# Mutating a minibinder against a bacterial nuclear transport factor 2 family protein

Target sequence: MTRAEQVGLAWEKAYMRGDYSSIEELLHPDYICFDHRMGMEVDFEAEKSLVKTVSQFLTLSTLKILYENDDVMVGLVFSKYKEVPPRFMASMITGHFKDGKLFRNEIVREVLDYDPAETRDWNWEDYE

Starting binder, 93 residues: SVEELLESFEEAVEEMADAFFKLEEVKSSSDPGDPEELRELSDRLFDKLIKAHYKYAILAKELKKNPGNKDKLKKAKKAFDFMLALFKEDMKN

Here is the predicted structure of the unmutated complex.
């Protein structure tokens, strides 16, 4: 399991199980997140607070690692919000490593007008 | 400054609340409206929620630096909880 895959699984535990211990272990002490949709830089506690609010109402797919090396990772993940009709989003994340830890995360998020599971080899039920 | 952060957060809460009530108005009309309009209003609500959430976190961290901000923190928390209640109501529907 690569470092980028560990990051993806750690966030999955946070969103789906409320278990932040794995992601906390992987973060650099100076970790920050930049949310490009909001134009805002936030620390881990702000990010965690939002995850706690929205995780009650969403299902998160597995983070697909598109690229990784010792310095950077790029991943794609989808979310389904339990509205009627459901809201679907895609998130592209770029993670930057320092001293083997994630020290900067940049997120681009976009609302989808289609269900991403329809064109993929997985189902939302797999991530319940 | 604390005053600037508080004003920014309160404005964000106001914008989120306005988005919520606009969406509710359209949902409850006798002509339930264009599905695309409902989707756009829901997307706006979600964006306003996220922005207000981030601004609360920044404000709360700053307020906690000085015990003299205890009453301001309590008031900020109350506005934040109001916003969360609106969001949870929307997600039930």
């Amino acid at each position: 399991m690569t470092r980028a895959e560990q990051v993806g699984l750690a966030w999955e535990k946070a969103y789906m199980r409320g278990d932040y211990s794995s992601i906390e272990e992987l973060l650099h002490p100076d970790y920050i997140c930049f949310d490009h949709r909001m134009g805002m830089e936030v620390d881990f506690e702000a990010e965690k607070s939002l995850v706690k609010t929205v995780s009650q109402f969403l299902t998160l797919s597995t983070l697909k690692i598109l690229y990784e090396n010792d310095d950077v990772m790029v991943g794609l993940v989808f979310s389904k919000y339990k509205e009627v009709p459901p809201r679907f989003m895609a998130s592209m994340i770029t993670g930057h490593f320092k001293d083997g830890k994630l020290f900067r995360n940049e997120i681009v998020r976009e609302v989808l007008d289609y269900d991403p599971a329809e064109t993929r080899d997985w189902n939302w039920e797999d991530y319940e | 400054s604390v005053e600037e952060l508080l004003e920014s957060f309160e404005e964000a809460v106001e914008e989120m609340a306005d988005a919520f009530f606009k969406l509710e108005e359209v949902k409850s009309s006798s002509d339930p409206g264009d599905p695309e309009e409902l989707r756009e209003l829901s997307d706006r609500l979600f964006d306003k929620l996220i922005k207000a959430h981030y601004k609360y976190a920044i404000l709360a961290k700053e307020l906690k630096k000085n015990p003299g901000n205890k009453d301001k923190l309590k008031k900020a928390k109350k506005a934040f909880d109001f916003m969360l209640a609106l969001f949870k109501e929307d997600m039930k529907n």

The binder meets the target mainly through its second helix. Binder I50, H53 and Y54 lie against a largely nonpolar surface that includes target M38, M40, V42, L50 and T53. Salt bridges join binder D43 to target R87, binder D47 to target R37, and binder K61 to target D43. The third helix rests near target F57 and E83.

Structures and outcomes here are all computational, coming from prediction rather than an assay. Each mutant alters the binder and is compared with the parent, the best design up to that point.

## 1. R39->K/D90->H

This mutant comes out ahead in the prediction and becomes the parent. Binder D90 sits unfavorably close to another acid, target E83, whereas H90 hydrogen-bonds to it. On the second helix, K39 forms a salt bridge with target D113 where arginine has no stable partner. Either change could outweigh the loss of binder S42's hydrogen bonds to target R87.

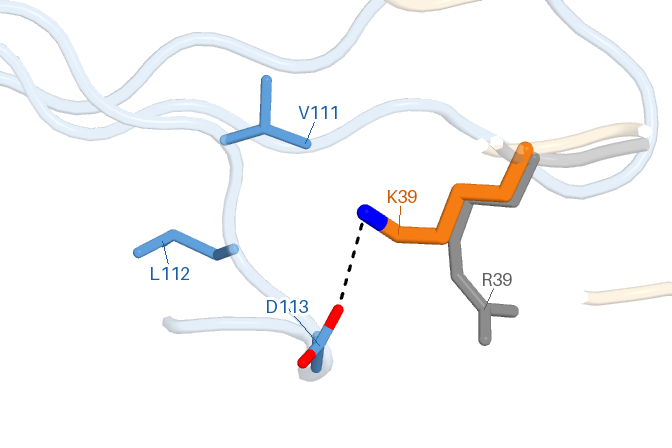
R39->K beside target V111, L112 and D113, with the old side chain gray, the new one orange and target residues blue. The close-ups each come from a single predicted structure, whose polar contacts are dashed; the description keeps to bonds found in a majority of the models.

## 2. F46->S/A57->S/M91->A

Predicted affinity increases, and all three mutations are carried forward. Binder S46 trades the ring's packing on target Y81, E83 and R87 for a hydrogen bond to R87. S57 still lies against target A46, while A91 keeps methionine's contact with target F57 but no longer reaches K82 or E83. The binder's K39 salt bridge also lapses. Smaller side chains may seat better beside these charged residues, though no single mutation can be credited.

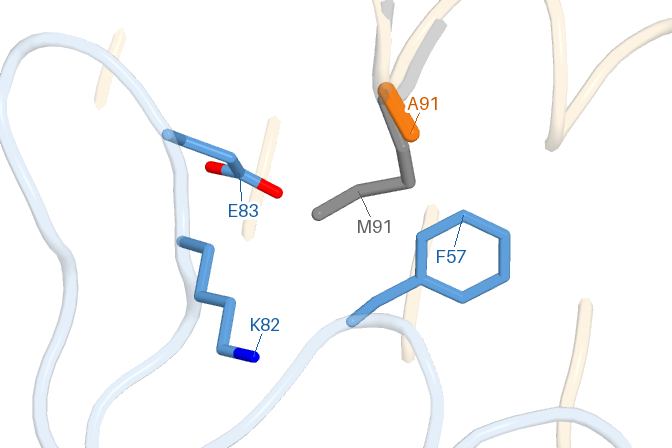
M91->A with target F57, K82 and E83.

## 3. S42->R/I50->T/K92->N

The mutant scores level with the parent, which is retained. Binder R42 adds a hydrogen bond to the backbone of target V84, but S46 loses its bond to target R87. T50 keeps isoleucine's contact with target M38 and gives up L50, and N92 only grazes target F57. Gains and losses may cancel.

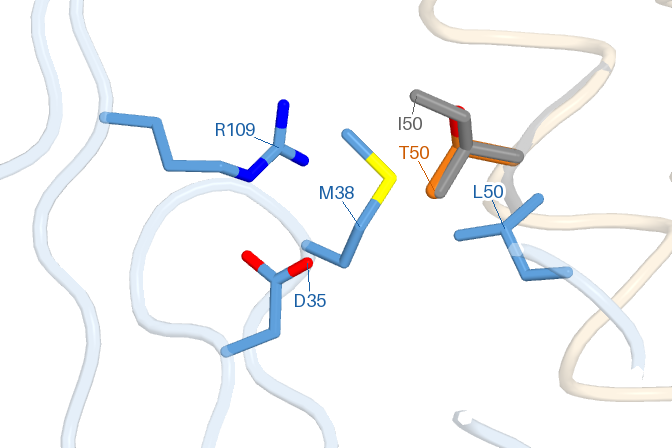
I50->T among target D35, M38, L50 and R109.

## 4. S42->R/I50->T/L84->T

This combination falls behind in the prediction. Binder R42 bonds to the target backbone at V84 and P85, and T50 touches both target M38 and L50. The main difference from mutant 3 is T84 in the third helix, making it the suspect. Like leucine, however, it only brushes target T53, so its contacts do not explain the decline.

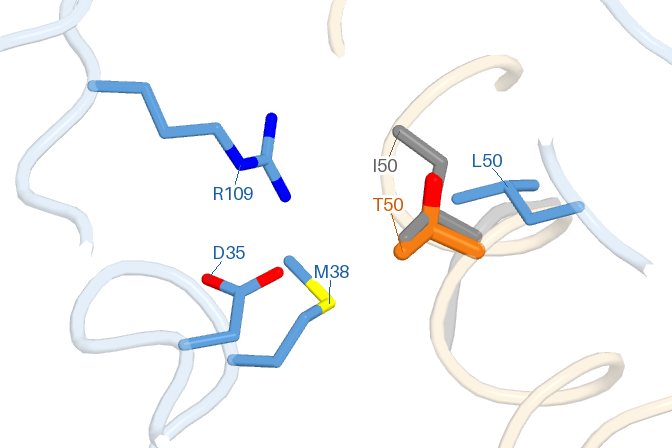
I50->T with target M38 and L50, alongside D35 and R109.

## 5. D43->N/L49->F/I50->T

These mutations are predicted to be tolerated, without displacing the parent. Binder N43 replaces the salt bridge to target R87 with a hydrogen bond and stays against target V111. F49 rests on target T53, where leucine only skims V54, and T50 preserves isoleucine's contacts. A neutral polar partner may be enough for target R87.

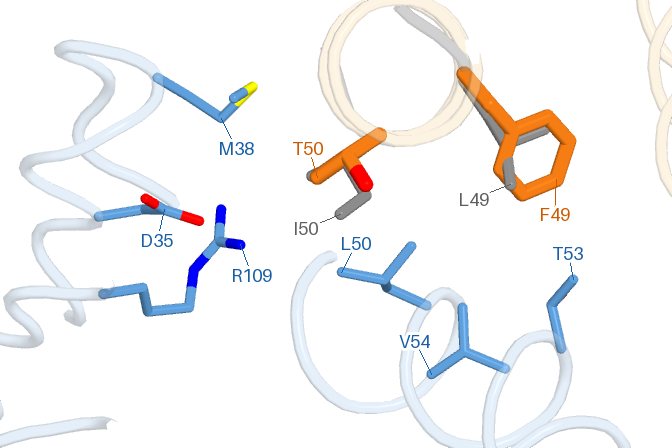
I50->T and L49->F near target M38, L50, T53 and V54.

## 6. K39->Y/H53->F

Predicted affinity decreases sharply. Binder Y39 makes more contact than lysine, lying on target R87 and V111 and bonding to the backbone of F88 and L112. F53 keeps histidine's packing on target S49, L50 and T53 but cannot hydrogen-bond to T53. That loss, together with the bond from binder S46 to target R87, may outweigh tyrosine's additions.

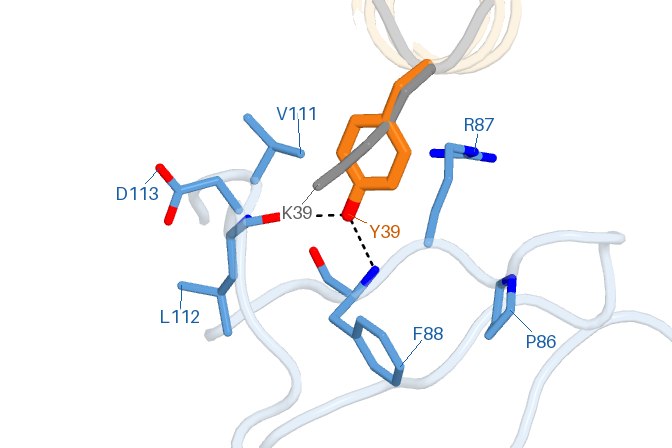
K39->Y beside target R87, F88, V111 and L112.

## 7. S42->G/I50->S/K88->R

The prediction is essentially unchanged, and the parent stays. Binder G42 nearly loses touch with target R87, S50 retains target M38 but not L50, and R88 drops lysine's faint contact with target F57. None of the original side chains appears essential, although new packing by binder L38 on target P85 may compensate.

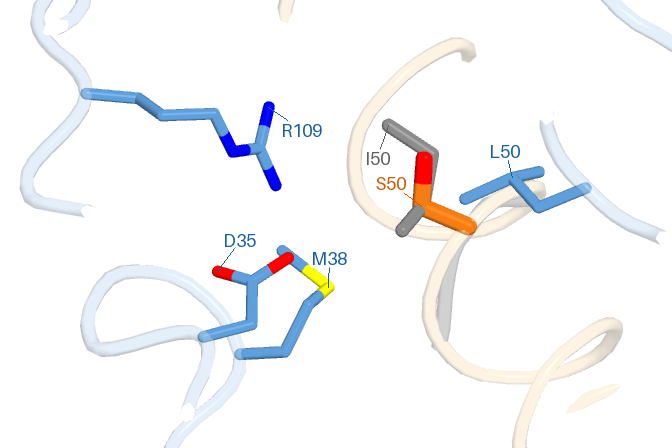
I50->S among target D35, M38, L50 and R109.

## 8. D47->E/K51->R

This mutant ties with the parent in the prediction. The longer acid at binder position 47 pairs with target R109 as well as R37, and R51 adds a hydrogen bond to the backbone of target M38. Binder Y54 meanwhile loses its bond to target D35, possibly offsetting these additions.

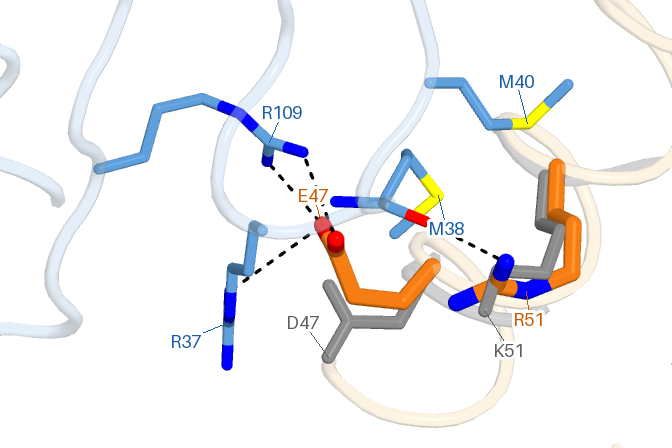
D47->E and K51->R with target R37, M38, M40 and R109.

## 9. D47->E/L84->W/N93->Q

The mutant scores far below the parent. Binder E47 repeats the salt bridges tolerated in mutant 8, and Q93, like asparagine, scarcely reaches target V84. W84 presses against target T53 and F57, while binder H53 leaves T53 and bonds to target S49 and the L50 backbone. The bulky indole may be displacing the histidine.

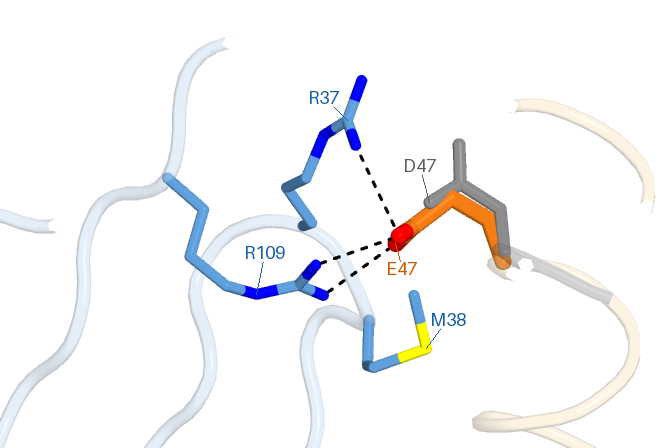
D47->E beside target R37, M38 and R109.

## 10. K39->H/D47->W/I50->V

This set is predicted to be strongly damaging. Binder W47 spreads over target R37, M38, M89 and R109 but forfeits the salt bridge to R37. H39 settles on target R87, and V50 keeps isoleucine's partners. Putting a large neutral ring beside two arginines in place of an acid is a plausible cause, though it is not tested alone.

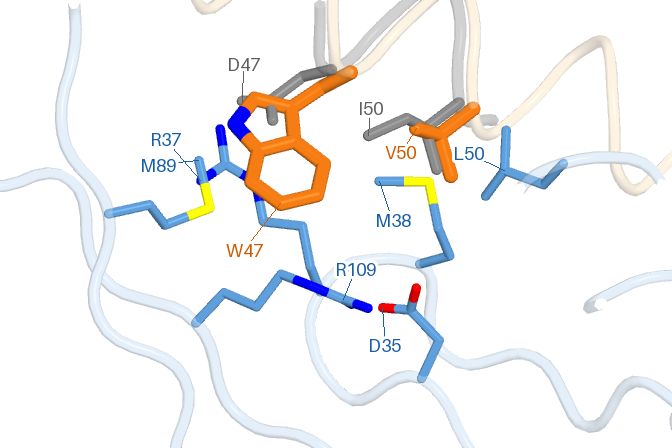
D47->W and I50->V near target R37, M38, L50, M89 and R109.

## 11. K39->E/S42->R/L84->E

Predicted affinity decreases. Binder E39 reverses a charge near acidic target D113 and only grazes R87. R42 again bonds to the target's V84 and P85 backbone, with binder S46 losing its bond to target R87. E84 gains a hydrogen bond to target T53, but a carboxylate may suit this partly nonpolar area less well than leucine.

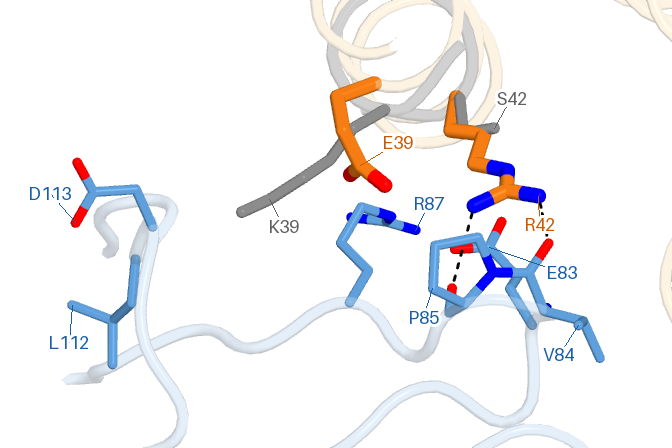
S42->R and K39->E with target E83, V84, P85, R87 and D113.

## 12. S46->P/K51->R/H90->M

The parent stays ahead of this mutant in the prediction. Binder P46 touches target R87 without serine's hydrogen bond, and proline can strain a helix. M90 loses histidine's bond to target E83 and finds no lasting replacement. R51 bonds to the target M38 backbone as in the tolerated mutant 8, so the other two mutations are likelier causes.

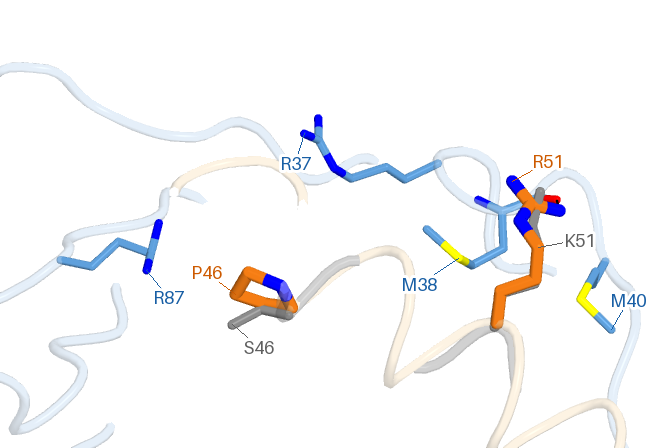
K51->R and S46->P near target R37, M38, M40 and R87.

## 13. Y54->M/K61->N/A91->L

These mutations are predicted to be damaging. Binder M54 covers the same target residues as tyrosine (D35, M38, M40, V42 and L50) but lacks the hydroxyl that bonds to D35. N61 gives up the salt bridge to target D43. L91 extends from target F57 to E83, which apparently does not make up for the missing polar interactions.

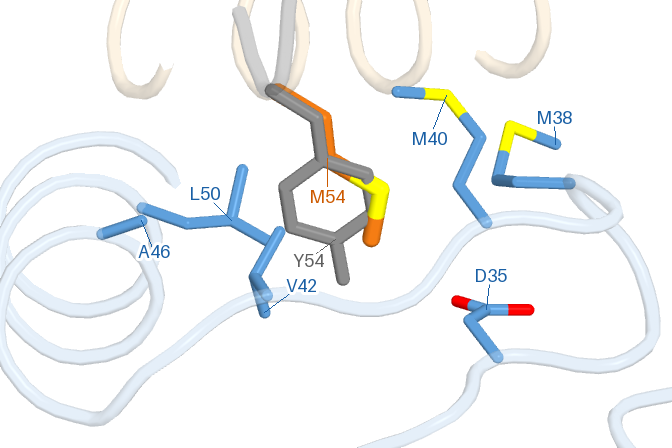
Y54->M among target D35, M38, M40, V42, A46 and L50.

## 14. K22->E/S42->R

Predicted affinity holds steady, and the parent is kept. Binder position 22, in the first helix, has no stable target contact with either charge. R42 rests on target R87 as serine does. Arginine here seems roughly neutral, pointing to the accompanying mutations in mutants 4 and 11.

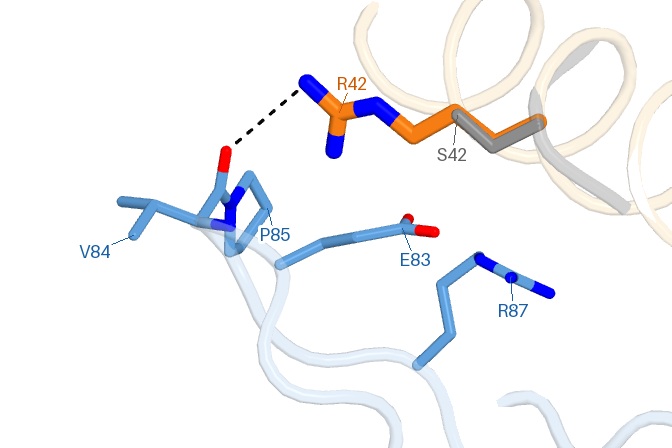
S42->R beside target E83, V84, P85 and R87.

## 15. R44->E/K51->A

The mutant scores about the same as the parent and is not adopted. Binder position 44 makes no lasting target contact before or after. A51 is too short to do more than brush target M38 and M40, suggesting that lysine's packing on M38 contributes little.

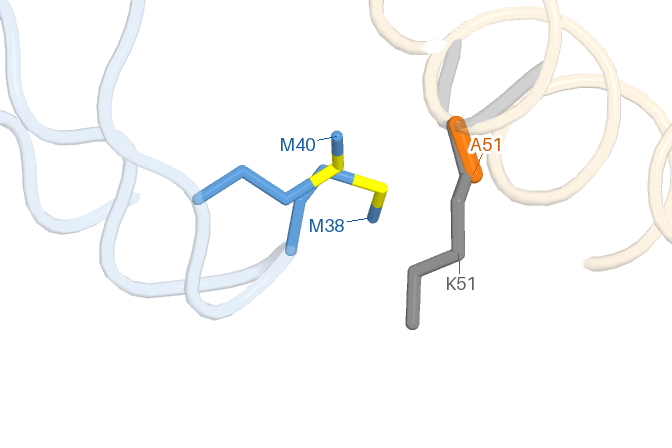
K51->A with target M38 and M40.

## 16. I50->Y/N93->V

Neither design leads in the prediction, so the parent remains. Binder Y50 keeps target M38 and L50, reaches V54 and R109, and hydrogen-bonds to Y81. At the binder's C-terminus, V93 lies on target F57 instead of skimming V84. The contacts do not explain why this broader interface brings no gain.

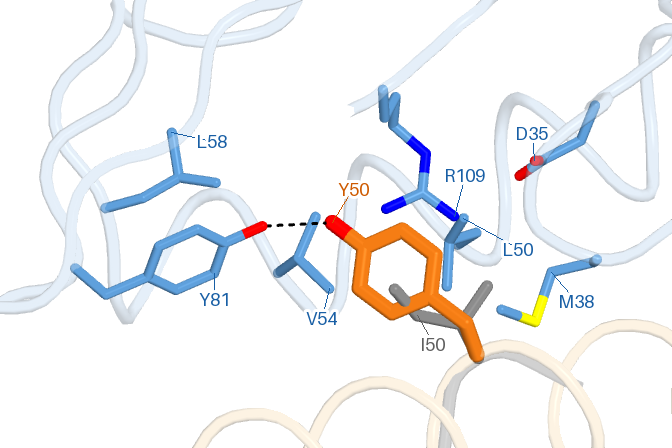
I50->Y among target M38, L50, V54, Y81 and R109.

## 17. I50->V/K61->E/L84->E

This mutant comes out behind in the prediction. Binder E61 turns the salt bridge with target D43 into a close pairing of like charges, a likely penalty. E84 again bonds to target T53, while binder H53 stops packing there. V50 retains isoleucine's contacts and seems the least likely cause.

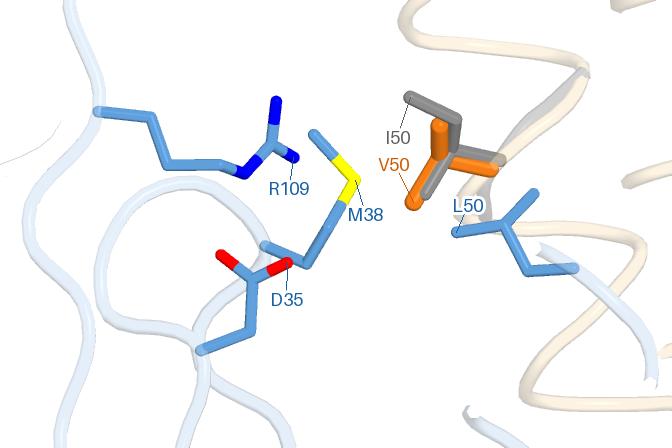
I50->V with target D35, M38, L50 and R109.

## 18. H53->S/N93->F

The pair scores below the parent. Binder S53 hydrogen-bonds to target S49 and T53, but of histidine's packing only that on target L50 remains. F93 leans on target K82 instead of grazing V84. Read with mutant 6, this suggests that position 53 benefits from both a ring and a polar group, although neither mutant isolates it.

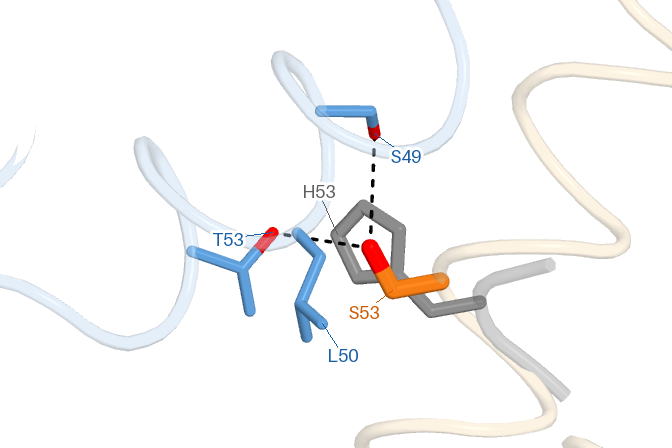
H53->S beside target S49, L50 and T53.

## 19. S42->R/D43->N

The mutations are predicted to be tolerated but do not replace the parent. Binder R42 gains a salt bridge to target E83 and a bond to the V84 backbone. N43 exchanges its salt bridge with target R87 for a hydrogen bond, as in mutant 5, so the changes may balance.

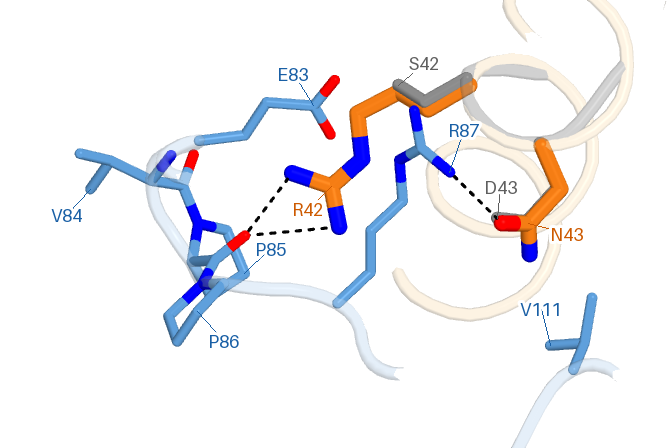
S42->R and D43->N with target E83, V84, R87 and V111.

## The resulting design

The best design overall is mutant 2, carrying R39->K/F46->S/A57->S/D90->H/M91->A. It scores far above the starting binder, and its interface is predicted with confidence.

Final sequence: SVEELLESFEEAVEEMADAFFKLEEVKSSSDPGDPEELKELSDRLSDKLIKAHYKYSILAKELKKNPGNKDKLKKAKKAFDFMLALFKEHAKN

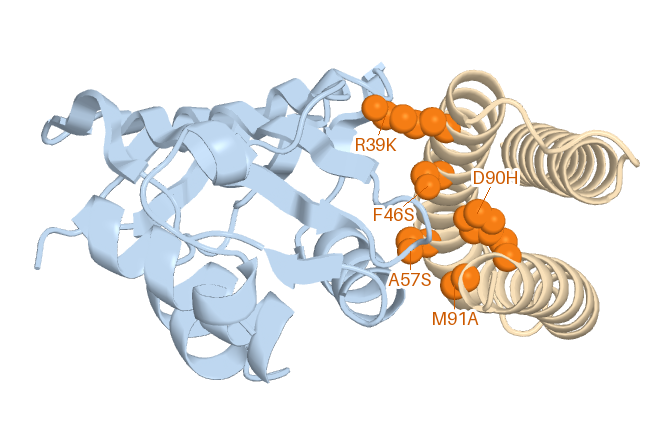
The final complex, with the target pale blue, the binder pale orange and side chains that differ from the start as orange spheres.

## What the predictions favor

Since every mutant combines mutations, these preferences are inferences. At the center, the predictions favor rings that can also hydrogen-bond: binder H53 against target S49, L50 and T53, and binder Y54 on the nonpolar patch around target M38, bonded to D35.

Around them, the target's charges call for matching partners. The predictions favor an acid at binder 47 for target R37, lysine at binder 61 for target D43, aspartate or asparagine at binder 43 for target R87, and histidine rather than aspartate at binder 90 for target E83. The small binder residues S46, S57 and A91 are favored as a set.

Binder positions 42, 50 and 51 accept varied sizes, and added contacts there bring no predicted gain. Binder K39 and L84 are best kept despite their light contacts, since every mutant replacing either falls behind. The predictions argue against tryptophan at binder 47 or 84, proline at 46, and an acid facing target D43 or E83.